# Side-chain substitutions in a minibinder against a CZB domain-containing protein

The target is a CZB domain-containing protein from Aquaspirillaceae, or possibly one domain of it: MATAISNAARGSFLDVVKLDHFAFKLEIYKAFIGMKQPEPDGISDHHNCRLGKWFYEGRGAQECIDSNVFRQLENPHQTVHQKGREAMQALVDGDMNLARQALDAMEEASLRVNDLLAQLAAERCMKEYPHQKKPQ

The starting design is a 90-residue minibinder: SNKSVLYLEAKREVSDDELDEAVERARAFFRKNAPRYAVGVRPEFLAELGLPDRIRVSFLNMEREKGMRLLRQFIRENGLEGTLRLVVEN

Structure prediction before any mutation:
Amino acid sequence: MATAISNAARGSFLDVVKLDHFAFKLEIYKAFIGMKQPEPDGISDHHNCRLGKWFYEGRGAQECIDSNVFRQLENPHQTVHQKGREAMQALVDGDMNLARQALDAMEEASLRVNDLLAQLAAERCMKEYPHQKKPQ
Amino acid sequence: SNKSVLYLEAKREVSDDELDEAVERARAFFRKNAPRYAVGVRPEFLAELGLPDRIRVSFLNMEREKGMRLLRQFIRENGLEGTLRLVVEN
Repeated sequence: MATAISNAARGSFLDVVKLDHFAFKLEIYKAFIGMKQPEPDGISDHHNCRLGKWFYEGRGAQECIDSNVFRQLENPHQTVHQKGREAMQALVDGDMNLARQALDAMEEASLRVNDLLAQLAAERCMKEYPHQKKPQ
Repeated sequence: SNKSVLYLEAKREVSDDELDEAVERARAFFRKNAPRYAVGVRPEFLAELGLPDRIRVSFLNMEREKGMRLLRQFIRENGLEGTLRLVVEN
């Protein structure tokens, strides 16, 4: 019971991260269709989003760094944020071809991130770890 | 993504609490001195097997020499030269 509840809560974190990145992309699409001005400086670095904070500052590195799935996540996650910023900058510059190319690259990386997050949800490091310390 | 692993091995018998404290200090050290790197720090309690306890430090995408320099700095800044030694495994 407690293990199943803890695993469900960790799965919900990954779902929240997927929603965060959907919201991130939505702000870029709003600029693309003229609903807001493009602001490249407002696009976060991949270290500063919820996934990034978990990955670098939180429990991710402490609990999952041995997982190949965890380690594969860094590059496409960085690419999502980098290409999102590039798309915004290209919109500011009036270069619609570059903006569309950056957006396409961002979406490809976003699909990879979502696929890796789905795989990560099944990793042992995302399950509740039984207490293995010496009894005292 | 490249993972490297380095160990800080106990030079003397240490309590579990003392090792856990050193782990927490190392985690804080890397958050301060290498905030853009994923660094995992874990205790390994090996004394029951007749082996020195140690701290396993895993670095993602950090050059091994840089990781070694940071760990030497950690030991020095925390006065741990009599307690821990950096071990390089092949």

The site spans helices and loops of the target. Binder strand 2 hydrogen-bonds to target Q62 through the backbone of V39 and V41, while binder K3, R42 and R56 form salt bridges with target D66. Target F55, Y56 and I65 offer nonpolar surface, and D45, H47, R71 and E74 supply further polar groups.

All structures and outcomes here are computed, reflecting a prediction of the interface rather than a laboratory measurement. Each round substitutes binder residues in the template, the best design so far, and is judged against it.

## 1. R36→Y

R36→Y leaves the ranking about the same. In its loop, the arginine forms a salt bridge with target D45 and both hydrogen-bonds to and rests against target H47. Tyrosine keeps only the packing, which suggests that the polar contacts are dispensable when a ring takes their place. The template retains R36.

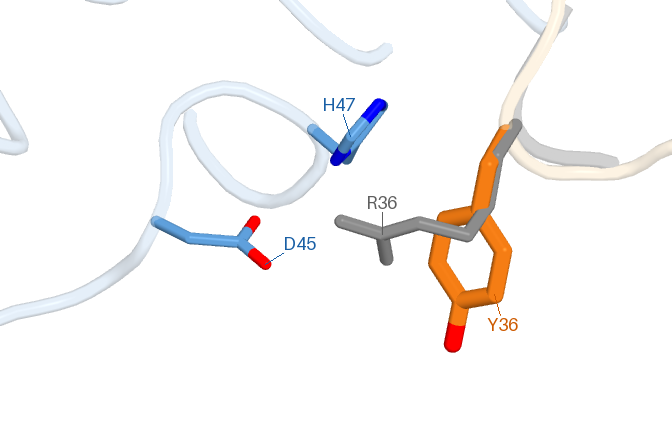
R36→Y beside target D45 and H47, with the old side chain gray, the new one orange and target residues blue. The close-ups each come from a single predicted structure, whose polar contacts are dashed; the discussion ignores those that don't recur across predictions.

## 2. R31→A, R36→L and E48→T

Together, R31→A, R36→L and E48→T come out far behind in the prediction. In the template, R31 of helix 1 grazes target E57, R36 engages target D45 and H47, and loop residue E48 has no lasting partner. The variant cannot be placed reliably on the target, and no single substitution can be blamed.

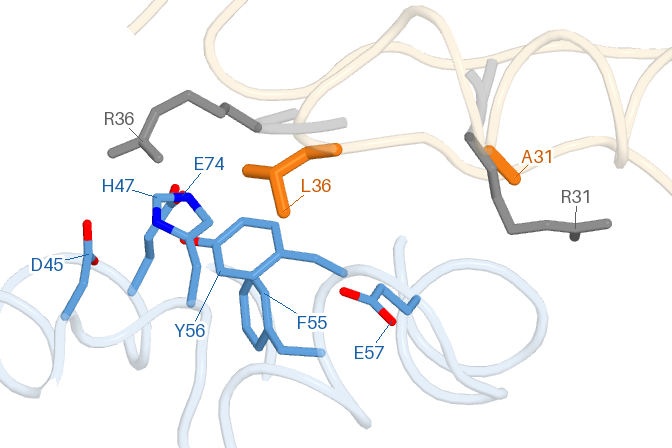
R36→L and R31→A laid onto the template's pose, near target D45, H47, Y56 and E57.

## 3. R56→E

The predicted effect of R56→E is strongly negative. The arginine, on strand 3, pairs with target D66, whereas the variant has no dependable binding mode. Reversing the charge probably turns that attraction into repulsion between carboxylates.

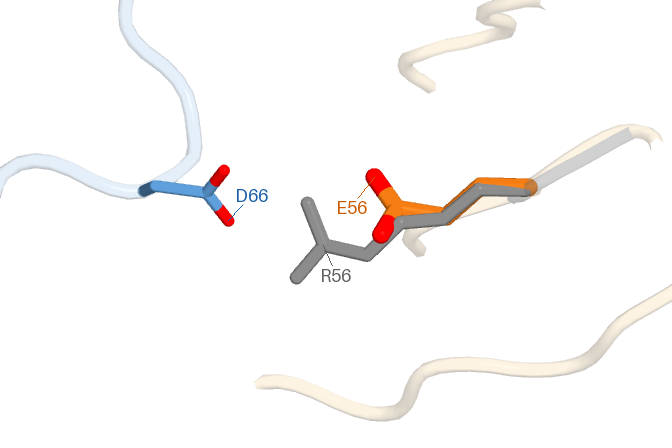
R56→E superimposed on the template's pose, with target D66.

## 4. S58→P

S58→P is predicted to destabilize the complex severely. The serine lies against target I65 from strand 3, and with proline the docking becomes uncertain. Proline lacks an amide hydrogen and restricts the backbone, so it may distort the strand that presents this part of the interface.

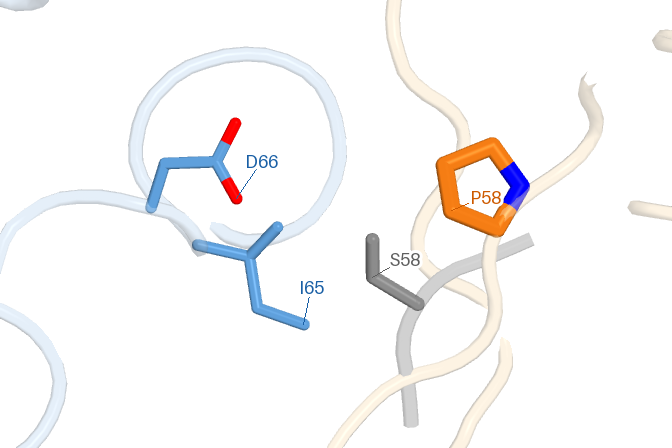
S58→P overlaid on the template's pose, beside target I65 and D66.

## 5. R31→H

With R31→H, the prediction is essentially unchanged. Arginine only brushes target E57, while histidine packs against it and hydrogen-bonds to its backbone. These added contacts from helix 1 bring no evident benefit, and the substitution is not kept.

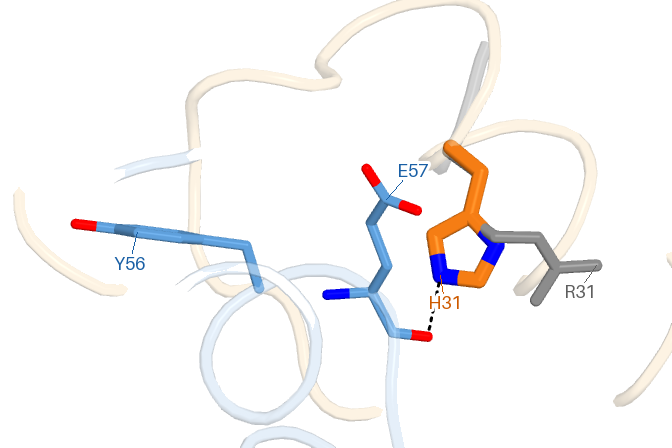
R31→H with target Y56 and E57.

## 6. S1→Q, R42→K and E48→Q

The combination of S1→Q, R42→K and E48→Q ranks far worse. In the template, the terminal S1 contacts target R71, R42 on strand 2 bonds to target D66 and the backbone of Q62 and E63, and E48 makes no consistent contact. The variant finds no convincing placement. Lysine keeps the charge but may lack arginine's reach and hydrogen-bonding capacity, although the other substitutions could also be responsible.

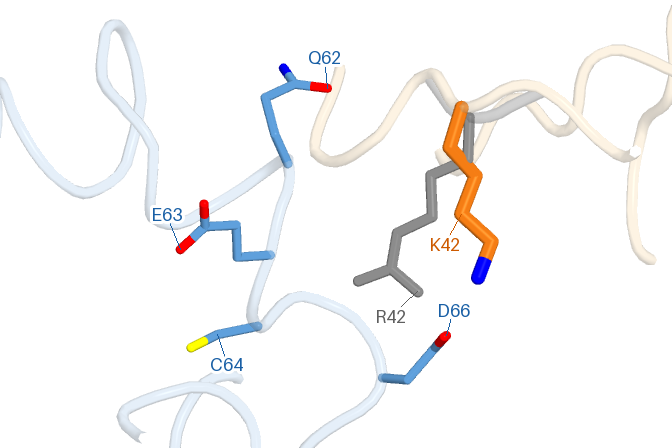
R42→K laid onto the template's pose, near target Q62, E63 and D66.

## 7. R64→K

R64→K comes out ahead in the prediction and enters the template. Neither side chain at this helix 2 position touches the target consistently, so the contacts do not explain the gain.

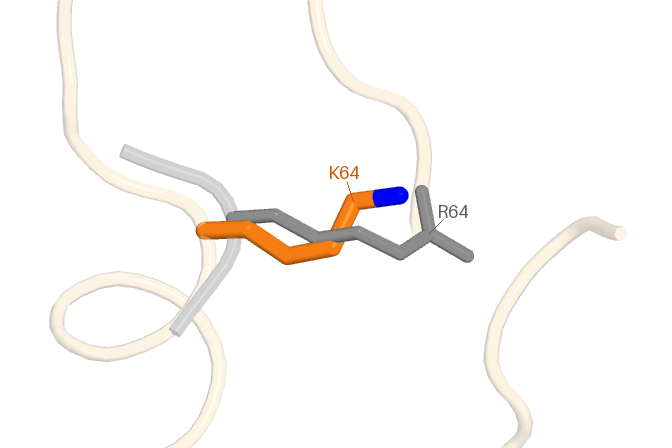
R64→K, with no target residue close enough to be drawn.

## 8. A38→I

With A38→I, the modelled interface deteriorates sharply. The loop alanine sits against target F55 and Y56, and the isoleucine variant has no well-defined position on the target. These rings probably leave room for a methyl group but not for a larger, branched side chain, however hydrophobic.

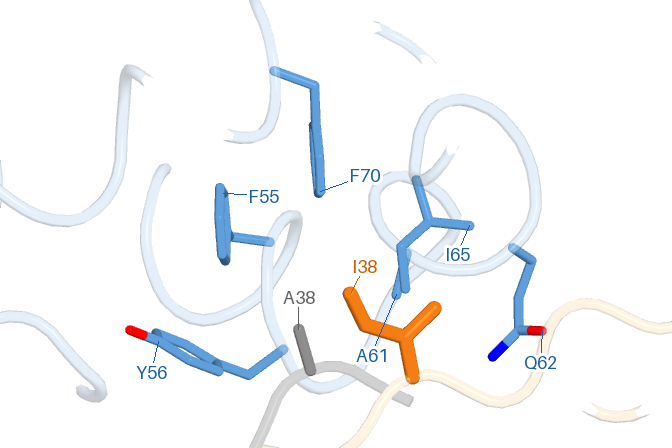
A38→I superimposed on the template's pose, among target F55, Y56, Q62 and I65.

## 9. R42→H, S58→Q and L60→W

R42→H, S58→Q and L60→W jointly have a large negative predicted effect. In the template, R42 bonds to target Q62 and D66, S58 meets target I65, and L60 on strand 3 nestles against target F55, I65 and R71. No reliable complex emerges for the variant. Lost charge and crowding by the larger side chains are both plausible causes, but they cannot be separated.

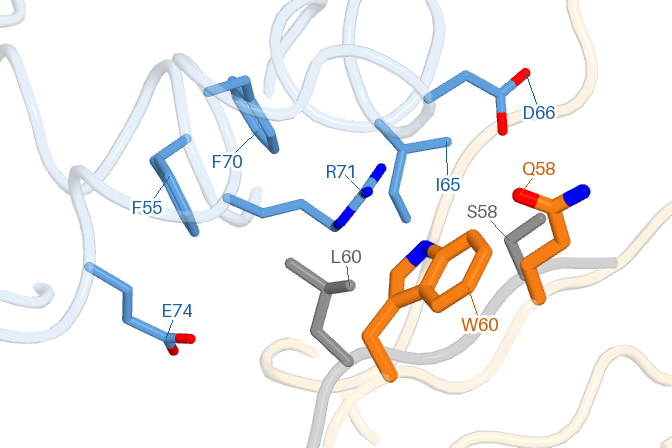
L60→W and S58→Q overlaid on the template's pose, near target F55, I65, D66 and R71.

## 10. P43→D

P43→D ranks worse than the template. The proline on strand 2 has no regular partner, and aspartate makes only glancing contact with target K134. Meanwhile, neighbouring binder R42 loses its hydrogen bond to the backbone of target Q62. Proline may therefore help indirectly, by holding the local backbone in shape.

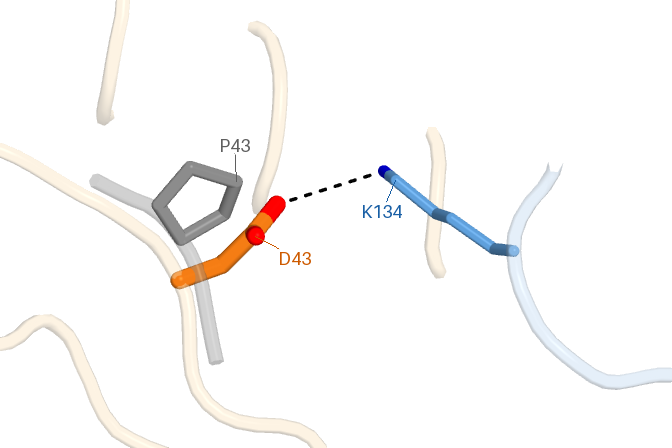
P43→D with target K134.

## 11. R42→Q

R42→Q falls far behind in the prediction. Glutamine preserves the hydrogen bond to the backbone of target Q62 but gives up the salt bridge with target D66. As this substitution is made alone, it points to the charge pair as an important part of arginine's contribution.

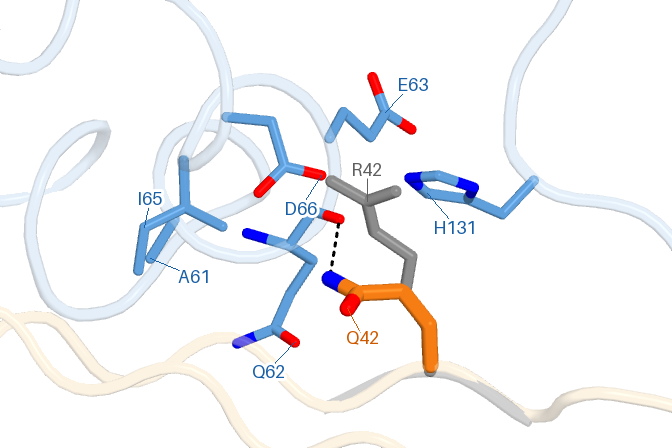
R42→Q near target Q62, E63, D66 and H131.

## 12. K3→Y

K3→Y is predicted to stabilize the complex and is carried forward. The lysine on strand 1 pairs with target D66 but also lies against the positively charged target R71. Tyrosine hydrogen-bonds to D66 and packs against target I65 and R71, probably relieving repulsion while covering more surface. Elsewhere, binder L60 gains contact with target E74, and binder S1 loses its hydrogen bond to the R71 backbone.

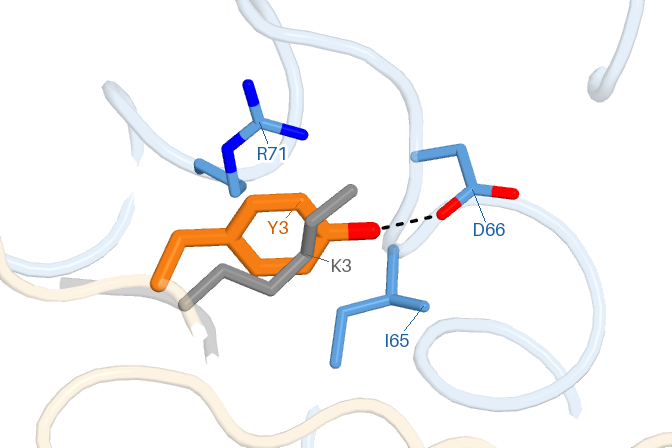
K3→Y with target I65, D66 and R71.

## 13. R42→Y

The modelled interface deteriorates greatly with R42→Y. The salt bridge to target D66 gives way to packing against target H131, and binder Y3 loses contact with target I65. As in round 11, a neutral side chain appears unable to replace the charge.

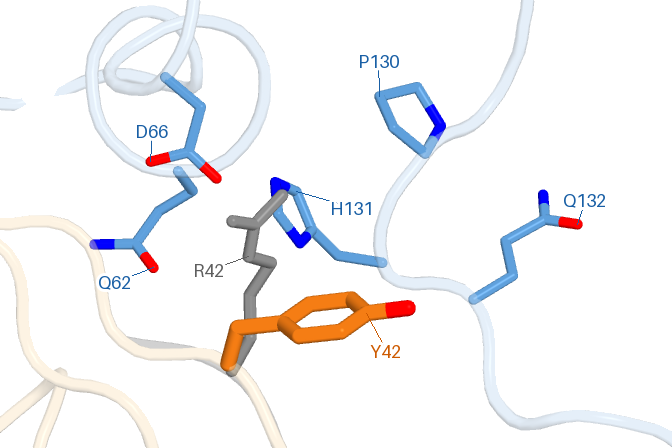
R42→Y near target Q62, D66 and H131.

## 14. D20→V, P35→W and R42→H

The variant carrying D20→V, P35→W and R42→H ranks much worse. In helix 1, valine forfeits D20's salt bridge with target K133. Tryptophan leans on target H47, which the loop proline only skims, and histidine contacts target Q62 without arginine's bridge to target D66. That last loss fits rounds 11 and 13, although its share is not isolated here.

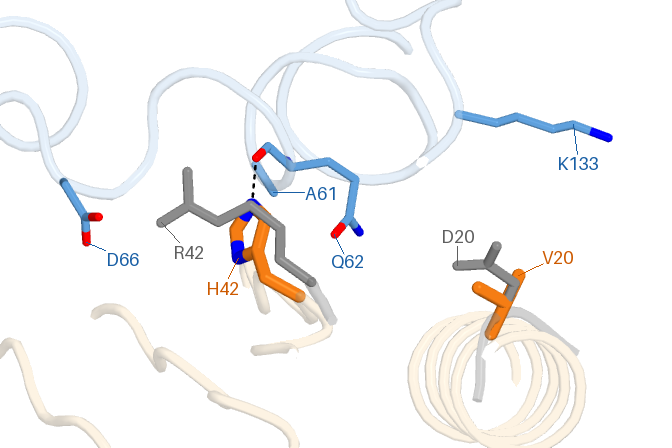
R42→H and D20→V with target Q62, D66 and K133.

## 15. D20→Y

The predicted effect of D20→Y is roughly neutral, and the template is unchanged. The salt bridge with target K133 is exchanged for faint contact with target K134 and P135. This bridge thus seems dispensable, making its loss a less likely explanation for round 14.

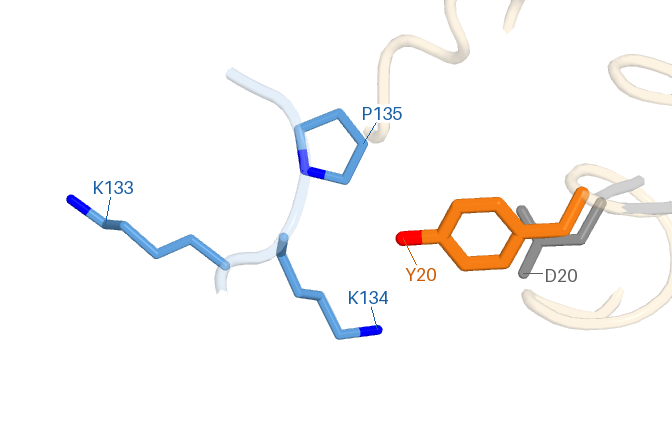
D20→Y beside target K133, K134 and P135.

## 16. S4→F, D16→E and R56→K

With S4→F, D16→E and R56→K, the modelled interface improves, and all are retained. Position 4 on strand 1 has no persistent target contact before or after, and E16 in helix 1 touches target K134 more lightly than D16 does. K56 maintains the salt bridge with target D66, consistent with the preference for positive charge inferred in round 3. Binder S58 gains a hydrogen bond to D66, and binder R42 now packs against target Q62. The gain cannot be assigned to any one substitution.

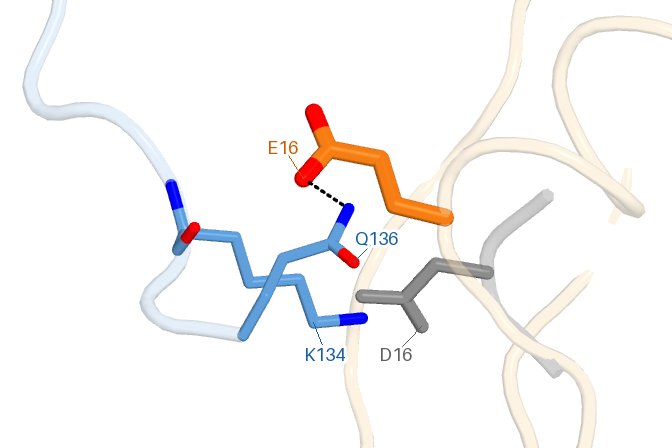
D16→E with target K134 and Q136.

## The final design and the target's preferences

The best design carries K3→Y, S4→F, D16→E, R56→K and R64→K. It ranks far better than the starting design, and its interface is predicted with confidence.

Its sequence is: SNYFVLYLEAKREVSEDELDEAVERARAFFRKNAPRYAVGVRPEFLAELGLPDRIKVSFLNMEKEKGMRLLRQFIRENGLEGTLRLVVEN

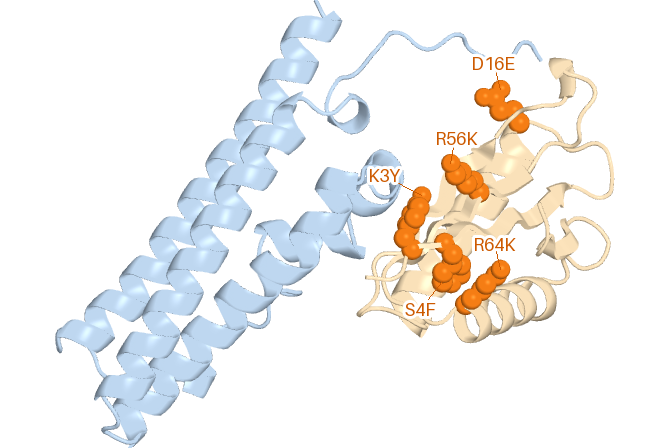
The final complex, with the target pale blue, the binder pale orange and side chains that differ from the start as orange spheres.

The predictions favor a binder organized around target D66, with arginine at position 42, lysine or arginine at 56, and hydrogen bonds from Y3 and S58. At position 3, close to target R71, neutral tyrosine is preferred to lysine. A small A38 fits against target F55 and Y56, while S58 and L60 cover target I65 and F55, respectively. Hydrogen bonds from binder R27, V39 and V41 to target Q62, and from binder N61 to target E74, persist but are untested. Binder positions 20, 31 and 36 each tolerate the aromatic replacement tried alone.

The predictions disfavor a neutral side chain at binder position 42, an acidic one at 43 or 56, branched bulk at 38 and proline at 58.